# Fitting an antibody to a helical face of DNA ligase

This site on a DNA ligase, possibly a single domain of the enzyme, poses a mixed chemical problem. Its helices put arginines right beside leucine, valine and aromatic side chains, so a binder has to cover greasy surface while accommodating charges that are costly to bury.

Target sequence: MNRDLAYALIERRRRQILVHSILYYKLDRPLIADHVYDKWAQELIRLQTDYPDIAAHVGYHDEAFQSFTSSTGFDLPLDDPAANRVARDLLTYSERTTK

Starting antibody Fv: VH: QVQLVQSGAEVKKPGSSVKVSCKASGGTGDDSAISWVRQAPGQGLEWMGWILDFFLFKNYAQKFQGRVIITADESSNTAYMELNSLKSEDTAVYYCAKRDSSDSDSDYFDFRSPLAIWGQGTMVTVSS VL: DIVLTQTPLSLPVSLGDQASISCRSSQSLLDDDEGNQPHWYLQKPGQSPKLLIYKASNRASGVPDRFSGSGSGTDFTLKISRVEAEDLGVYFCSQIDISGSDTFGAGTKLELK

Backbone model:
């Protein structure tokens, strides 16, 4: 895999997983199926294992995601203000589309 | 620098479906929504929906709810709009568009920003 | 639902004229910031819409200063100080709600007399 692509995909998966972990663990309002989350989590774990030098220097919660080895987001930084804003905006739009 | 390139014109029979593609080029980490807008001949612009594939989320205009399916393919940076049960009044140019998001970290949903980047349009003709 | 009413629907001009196009919203576009203010697009024949003015009064990159936007509340105006041939086309105003739903006015066709 191209190293620039690996960097971009690791960052993308971290941002995706953090937002959906907040939805699931903090807000108790999951918006994606468990198997989708699990697939992303396993992909991120594989990428970080295959590219540990990139994973250490992504610049998005590098320390927190180093210990992300079990496909569970409970121990991630669920108080991140930007990620919480995204999670709450997704809930707002979800409520408008389901009504 | 971001460009949106759409699939070519289509001619469809009433009752069939059409699937229009919109490929984004020029960037990685595309974190803003792709919106779909159509324009019937001689008419105005009509919003259909958007997809924020970054978080697997989408929203449809009420008029098209149940007939439109908006999807995306992460590996190809391509979004799709499928319109089912076509009628002659669905004859239109279909556009994809993006907002110009200059704030990188958390402005996935800054819908106060205008649609700055437009695809070239895809003519869909529903012939009776 | 928000309705944007543009007037006039057709605006015949001579080159060099001043032109003025109105956009009126069925709901106030005031909010605690500029986020609900309308945008203006120009669509030339056979082309995609192009952003002209955003958030009521701000010119998009590359837009000449003969274009200006103004207004507040429910009433907004686009002005062209001296119409040039490249300005001919259909002008749309738009509003975006917090959920990302775009509403467009019906358009104003700027055309030669």
């Amino acid at each position: 895999m191209n190293r620039d692509l690996a960097y971009a995909l690791i960052e993308r998966r971290r941002r995706q997983i953090l937002v959906h972990s907040i939805l699931y663990y903090k807000l108790d309002r999951p918006l994606i199926a468990d198997h989708v989350y699990d697939k992303w989590a396993q992909e991120l774990i594989r990428l970080q294992t295959d590219y540990p030098d990139i994973a250490a220097h992504v610049g998005y919660h590098d320390e927190a995601f180093q210990s992300f080895t079990s496909s569970t987001g409970f121990d991630l930084p669920l108080d991140d203000p930007a990620a919480n804003r995204v999670a709450r905006d997704l809930l707002t739009y979800s409520e408008r589309t389901t009504k | 620098q971001v460009q949106l390139v759409q699939s070519g014109a289509e001619v469809k029979k009433p009752g069939s479906s059409v699937k229009v593609s919109c490929k984004a080029s020029g960037g990685t980490g595309d974190d803003s929504a792709i919106s779909w807008v159509r324009q019937a001949p001689g008419q105005g612009l009509e919003w259909m929906g958007w997809i924020l594939d970054f978080f697997l989320f989408k929203n449809y205009a009420q008029k098209f709810q149940g007939r439109v399916i908006i999807t995306a393919d992460e590996s190809s940076n391509t979004a799709y709009m499928e319109l089912n049960s076509l009628k002659s009044e669905d004859t239109a140019v279909y556009y994809c568009a993006k907002r110009d998001s200059s704030d990188s970290d958390s402005d996935y949903f800054d819908f106060r920003s205008p649609l700055a980047i437009w695809g070239q349009g895809t003519m869909v003709t529903v012939s009776s | 639902d928000i309705v944007l009413t543009q007037t006039p629907l057709s605006l015949p001009v001579s080159l060099g004229d001043q032109a003025s196009i109105s956009c009126r919203s069925s709901q106030s576009l005031l909010d605690d910031d500029e986020g609900n203010q309308p945008h203006w697009y120009l669509q030339k024949p056979g082309q995609s819409p192009k952003l002209l003015i955003y958030k009521a009064s701000n010119r998009a990159s590359g837009v000449p200063d003969r274009f200006s936007g103004s207004g507040s509340g429910t009433d907004f105006t686009l002005k062209i100080s001296r119409v040039e041939a490249e300005d001919l086309g259909v002008y749309f105003c738009s509003q975006i709600d917090i959920s990302g739903s775009d509403t467009f006015g019906a358009g104003t066709k700027l055309e030669l007399k």

H: and L: mark the antibody's heavy and light chains, each numbered sequentially, and residues without a prefix belong to the target. All structures and binding changes here come from a prediction model's assessment of each variant, not from measurement.

At the start, CDR-H2 lays a run of hydrophobic residues, H:F54 to H:F57, across the target from R12 to S94. CDR-H3 adds aromatic packing around L90 and Y93 and salt bridges to R15 and R85, while CDR-L3 reaches Y93 and R96.

## CDR-H2 across the helices

The first design carries H:F54R, and predicted binding is much weaker. The original ring lies against R12, R15 and Q16, with a backbone hydrogen bond to Q16. The variant has no reliable pose to inspect, but a positive charge placed among arginines is a likely source of repulsion.

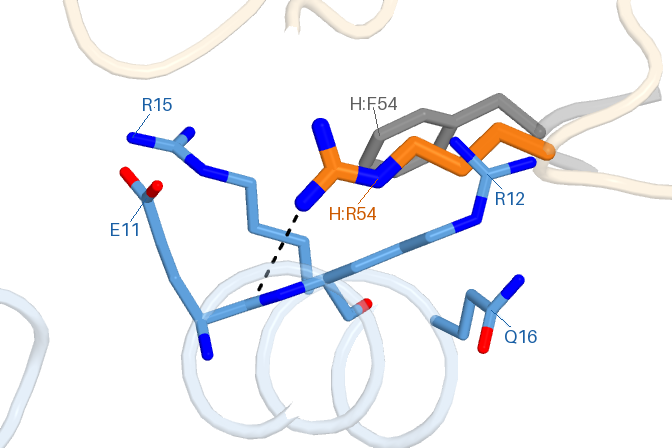
H:F54R near E11, R12, R15 and Q16, with the old side chain in gray, the new one in orange and target residues in blue. These views use one predicted model apiece and draw its polar contacts as dashes; the text goes by what most predictions agree on, which may be fewer bonds.

H:F57Y ranks worse than the start. Phenylalanine packs against L90, Y93 and S94. Tyrosine hydrogen-bonds to T97 and the Y93 backbone but leaves L90. CDR-H3 changes too: H:Y108 gains contacts, while the salt bridges from H:D105 and H:D107 disappear. The new polar bonds apparently do not repay those losses.

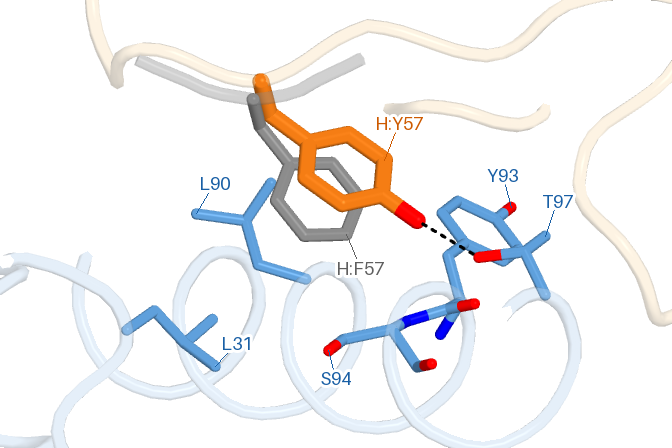
H:F57Y with L31, L90, Y93, S94 and T97.

With H:F55K/L56I, predicted affinity falls sharply. H:F55 normally sits among Q16, V19, V86 and L90, and H:L56 rests on I32 and W40. No dependable complex emerges. Burying lysine in that greasy patch is the obvious suspect, though isoleucine's different branching could contribute.

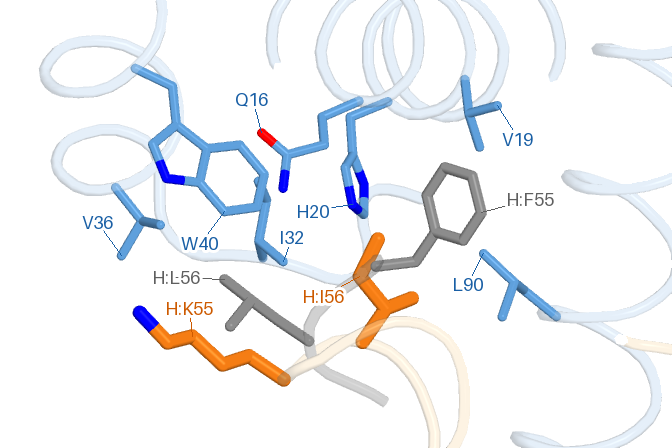
H:F55K/L56I overlaid on the earlier design's pose, with Q16, V19, H20, I32, W40 and L90.

H:F54L is expected to enhance affinity, and it becomes the best design so far. Leucine keeps the packing on R12 and Q16 and the backbone bond to Q16, giving up only R15. The contacts alone do not explain the gain, but a smaller nonpolar group may fit more easily against these long side chains.

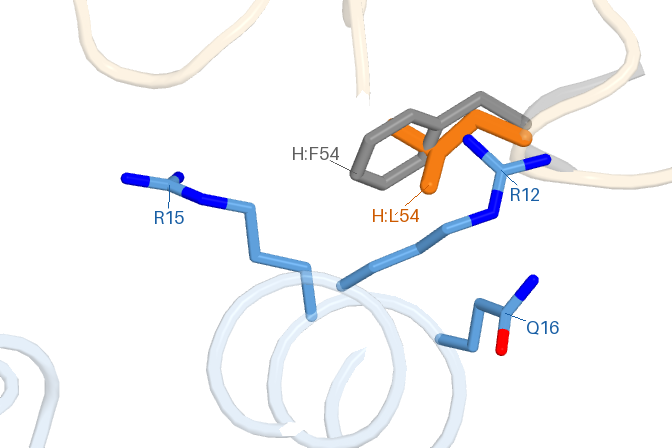
H:F54L beside R12, R15 and Q16.

On that background, H:L54D/F57G ranks far worse, and the model cannot place the antibody with confidence. Aspartate might seem a natural partner for R12, but it replaces a nonpolar packing group. Glycine meanwhile removes the ring covering L31, L90, Y93 and S94. Either loss could be responsible.

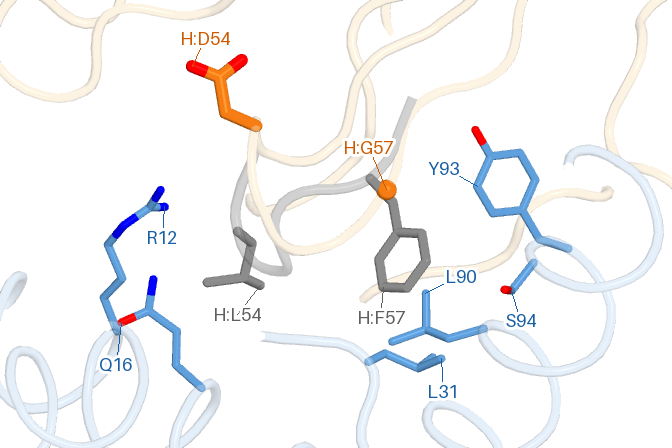
H:L54D/F57G overlaid on the earlier design's pose, with R12, Q16, L31, L90, Y93 and S94.

## The R15 patch and the flanks of CDR-H2

Predicted binding is weaker with H:Y108F. In the best design so far, this CDR-H3 tyrosine packs on R15 and V86. Phenylalanine only grazes R15, although L:S99 picks up R96 elsewhere. Since only a hydroxyl is removed, that group may help seat the ring.

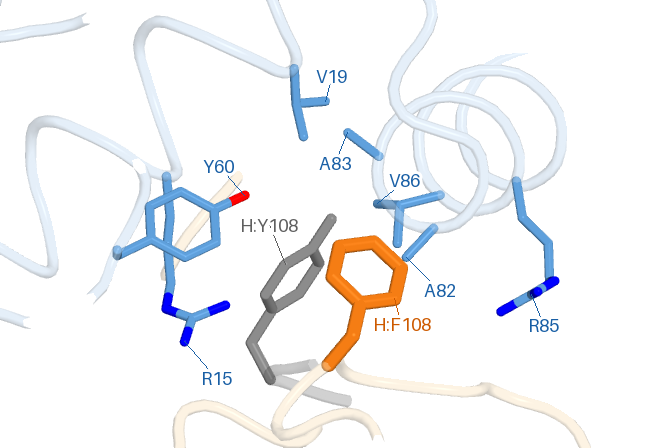
H:Y108F with R15, V19, Y60, A82 and V86.

H:F57L/Y108M is expected to reduce affinity. Leucine at H:57 retains L90 but no longer reaches L31, Y93 or S94, and methionine at H:108 keeps R15 but loses V86. Both replacements are hydrophobic, so the trouble is probably lost coverage, though their shares cannot be separated.

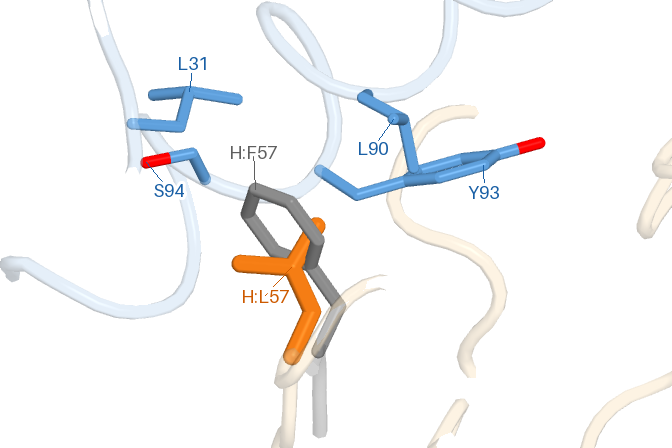
The H:F57L swap from this pair, with L31, L90, Y93 and S94.

H:Y108A also ranks worse. Alanine makes no lasting contact with the target, consistent with a methyl group being too short to do the tyrosine's work against R15 and V86.

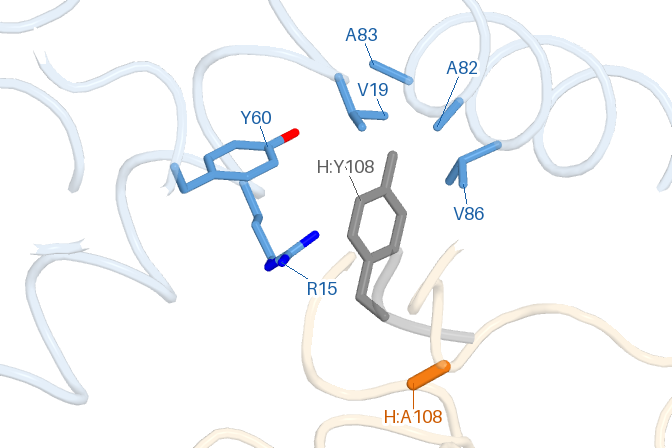
H:Y108A with R15, V19, Y60, A82 and V86.

Back in CDR-H2, H:K58F lowers predicted affinity. The lysine only brushes Y93 and T97, and phenylalanine finds no stable contact at all. Such marginal contacts explain little, but the swap may simply leave a greasy ring with nothing to cover.

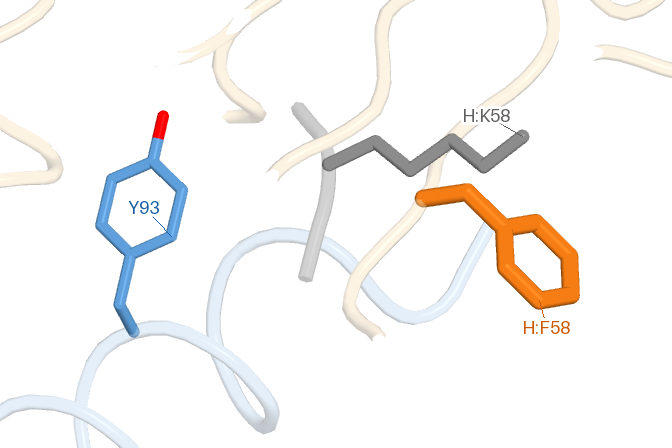
H:K58F near Y93.

For H:D53M/L54V, predicted binding is again weaker. Methionine gives up the salt bridge from H:D53 to R12 and makes no steady contact in return. Valine keeps R12 and the backbone bond to Q16 but stops packing on Q16. Lost charge pairing and shorter reach are both plausible causes. H:F54L remains the only swap carried forward.

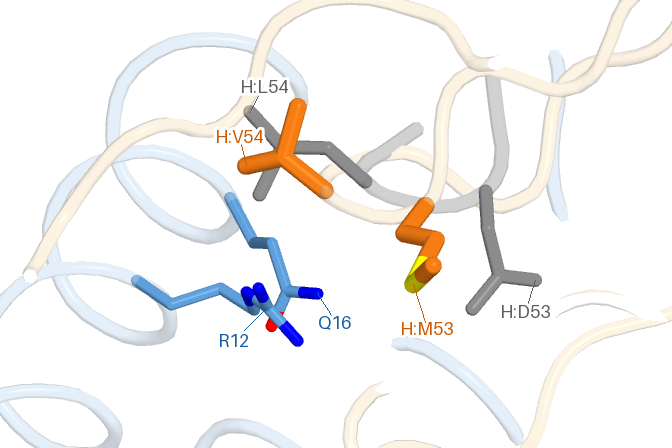
H:D53M/L54V beside R12 and Q16.

## Around V19, L90 and Y93

H:F55L raises predicted affinity and joins H:F54L in the best design so far. Phenylalanine here touches R15, Q16, V19, V86 and L90. Leucine confines itself to V19 and L90 and makes a backbone hydrogen bond with H20. Around it, H:L52 gains L90, H:D107 reaches the target's Y60, and H:Y108 hydrogen-bonds to the R15 backbone. A smaller side chain seems to let its neighbors settle in.

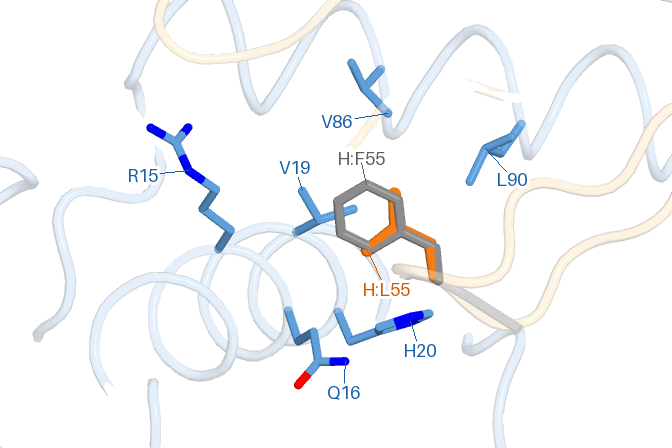
H:F55L among R15, Q16, V19, H20, V86 and L90.

The same substitution in CDR-H3, H:F111L, ranks worse. The ring spans D89, L90 and Y93, whereas leucine misses D89. Farther along the loop, H:D107 trades Y60 for A82, and both it and H:Y108 lose their hydrogen bonds with R15. This suggests that the ring helps position the whole loop.

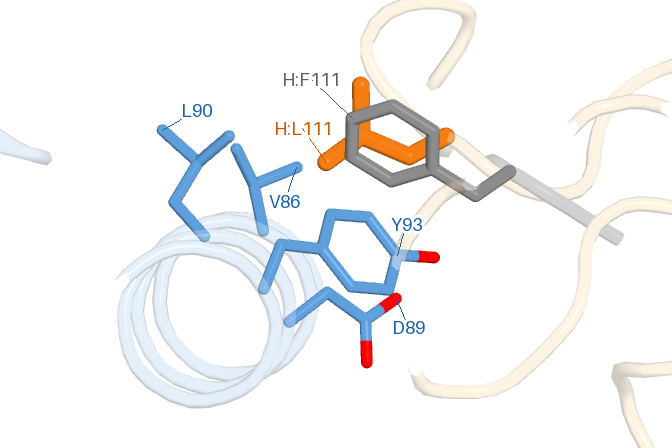
H:F111L with V86, D89, L90 and Y93.

L:S101D leaves predicted binding about the same and is not kept. Neither serine nor aspartate at this CDR-L3 position holds a contact with the target. H:F109 loses a backbone hydrogen bond with R85, at no evident cost.

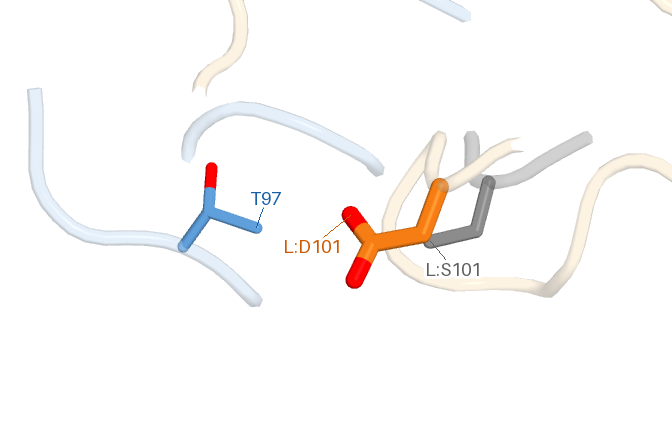
L:S101D with T97.

The design combining H:L55F/L:S99G is expected to reduce affinity. The restored ring regains Q16 and V86, but H:L52 comes off L90 and H:D107 loses R15 and Y60, undoing much of what arrived with leucine. In CDR-L3, serine's packing on R96 gives way to glycine's faint contact with Y93 and R96. The pattern points toward H:55, without isolating it.

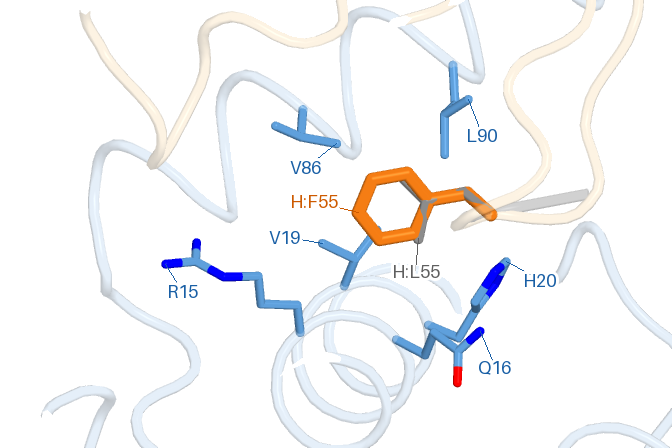
The H:L55F swap from this pair, with R15, Q16, V19, H20, V86 and L90.

## CDR-H3 and its CDR-H2 neighbors

Predicted binding is stronger with H:D107Y/L:S99G, and both swaps enter the best design so far. Tyrosine keeps the aspartate's contact with Y60 and its backbone bond with R15, and adds packing on E11 and R15. H:D31 gains a salt bridge to R15, while H:F109 and H:D110 lose a backbone bond and packing, respectively, at R85. Glycine again loosens the contact with R96. A ring lying along an arginine is an attractive explanation, but neither swap is tested alone.

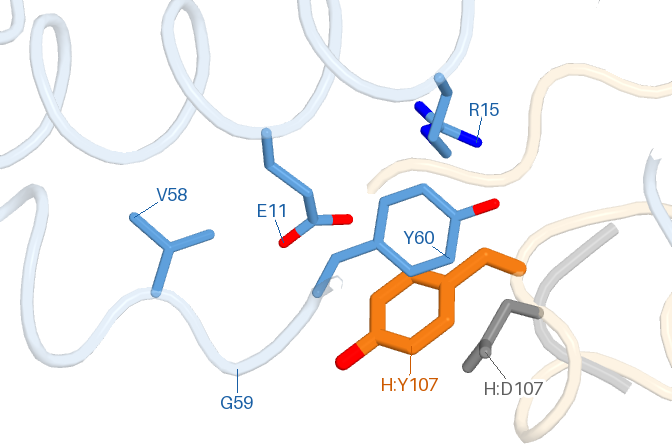
The H:D107Y swap from this pair, with E11, R15, V58, G59 and Y60.

When H:L55F is made by itself on this background, predicted affinity falls steeply. The ring adds Q16 and V86 to its contacts, but the backbone bond with H20 goes. So do the H:D31 salt bridge to R15, the H:Y107 packing on E11 and the H:Y108 bond to the R15 backbone. Extra bulk here appears to disturb the surrounding network.

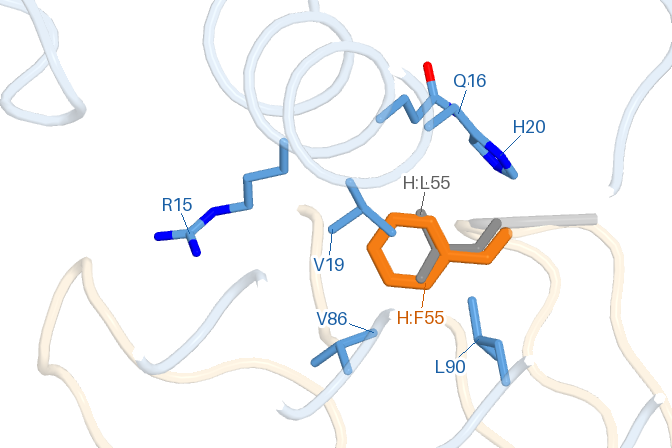
H:L55F among R15, Q16, V19, H20, V86 and L90.

H:F111L, now alongside H:Y107 and L:G99, ranks far worse. Leucine holds only Y93, losing both D89 and L90. H:F109 gains V86, but H:Y107 loses E11 and its backbone bond with R15, and H:Y108 leaves A82. As before, shrinking this ring seems to unsettle contacts elsewhere in CDR-H3.

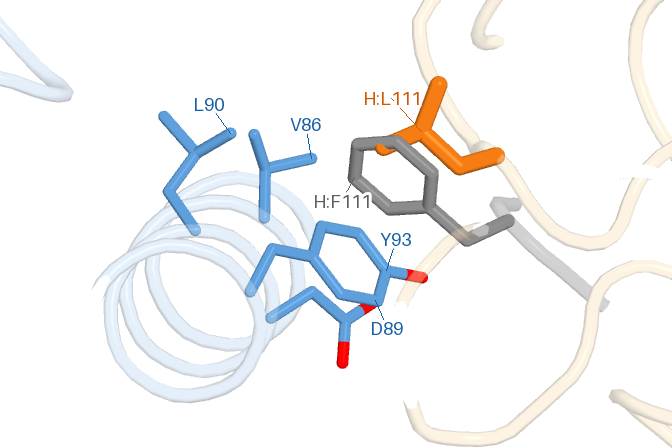
H:F111L with V86, D89, L90 and Y93.

With H:L55F/Y108F, predicted binding is much weaker. Phenylalanine at H:55 again spreads over more of the target but loses the backbone bond with H20. At H:108, the ring keeps its packing on R15, V19, Y60, A82, A83 and V86, while the hydrogen bonds to Y60 and the R15 backbone vanish. H:L55F alone already causes a large predicted drop, so the hydroxyl's share is unclear.

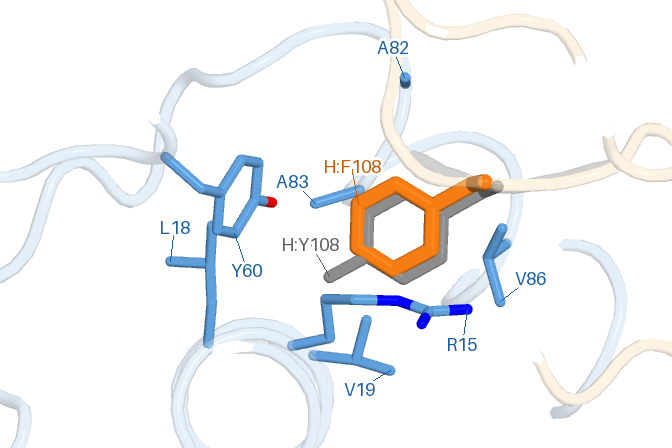
The H:Y108F swap from this pair, with R15, V19, Y60, A82, A83 and V86.

## The whole interface

The best design overall carries H:F54L/F55L/D107Y and L:S99G. It ranks far better than the start, and its interface is predicted with confidence.

Final sequence: VH: QVQLVQSGAEVKKPGSSVKVSCKASGGTGDDSAISWVRQAPGQGLEWMGWILDLLLFKNYAQKFQGRVIITADESSNTAYMELNSLKSEDTAVYYCAKRDSSDSDSYYFDFRSPLAIWGQGTMVTVSS VL: DIVLTQTPLSLPVSLGDQASISCRSSQSLLDDDEGNQPHWYLQKPGQSPKLLIYKASNRASGVPDRFSGSGSGTDFTLKISRVEAEDLGVYFCSQIDIGGSDTFGAGTKLELK

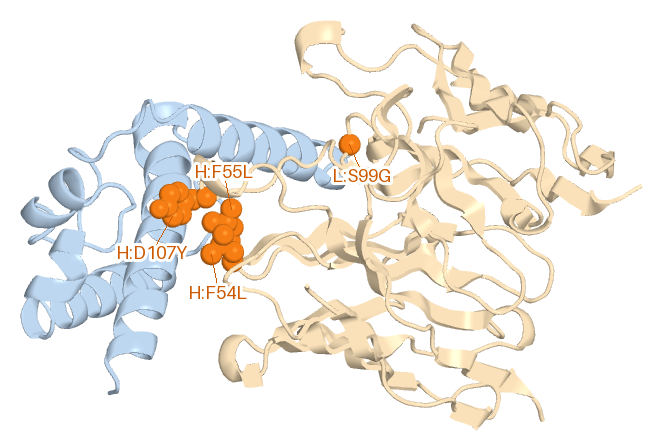
The final complex, with the target in pale blue, the binder in pale orange and side chains that differ from the start as orange spheres.

The predictions favor a hydrophobic CDR-H2 with carefully sized side chains. Leucine is preferred to phenylalanine at H:54, against R12 and Q16, and at H:55, against V19 and L90, even though it touches less of the target. H:L56 covers I32 and W40, though it is never varied alone.

Elsewhere the predictions favor rings. Phenylalanine suits H:57 and H:111, both over L90 and Y93. Tyrosine suits H:108, where it covers the patch around V19 and V86 and hydrogen-bonds to Y60 and the R15 backbone. Tyrosine at H:107 also looks useful, with the caveat that it arrives together with L:S99G.

Charge is modelled mainly around this core. H:D31, H:D53 and H:E74 pair with the cluster of R12, R13 and R15, while H:D110 and H:R112 pair with R85 and D89, each also lying near a like charge.

On these predictions, avoid charged residues at H:54 and H:55, a bulky ring at H:55, smaller side chains at H:57, H:108 or H:111, a hydroxyl on the H:57 ring, and added hydrophobic bulk at H:58, where it finds no partner.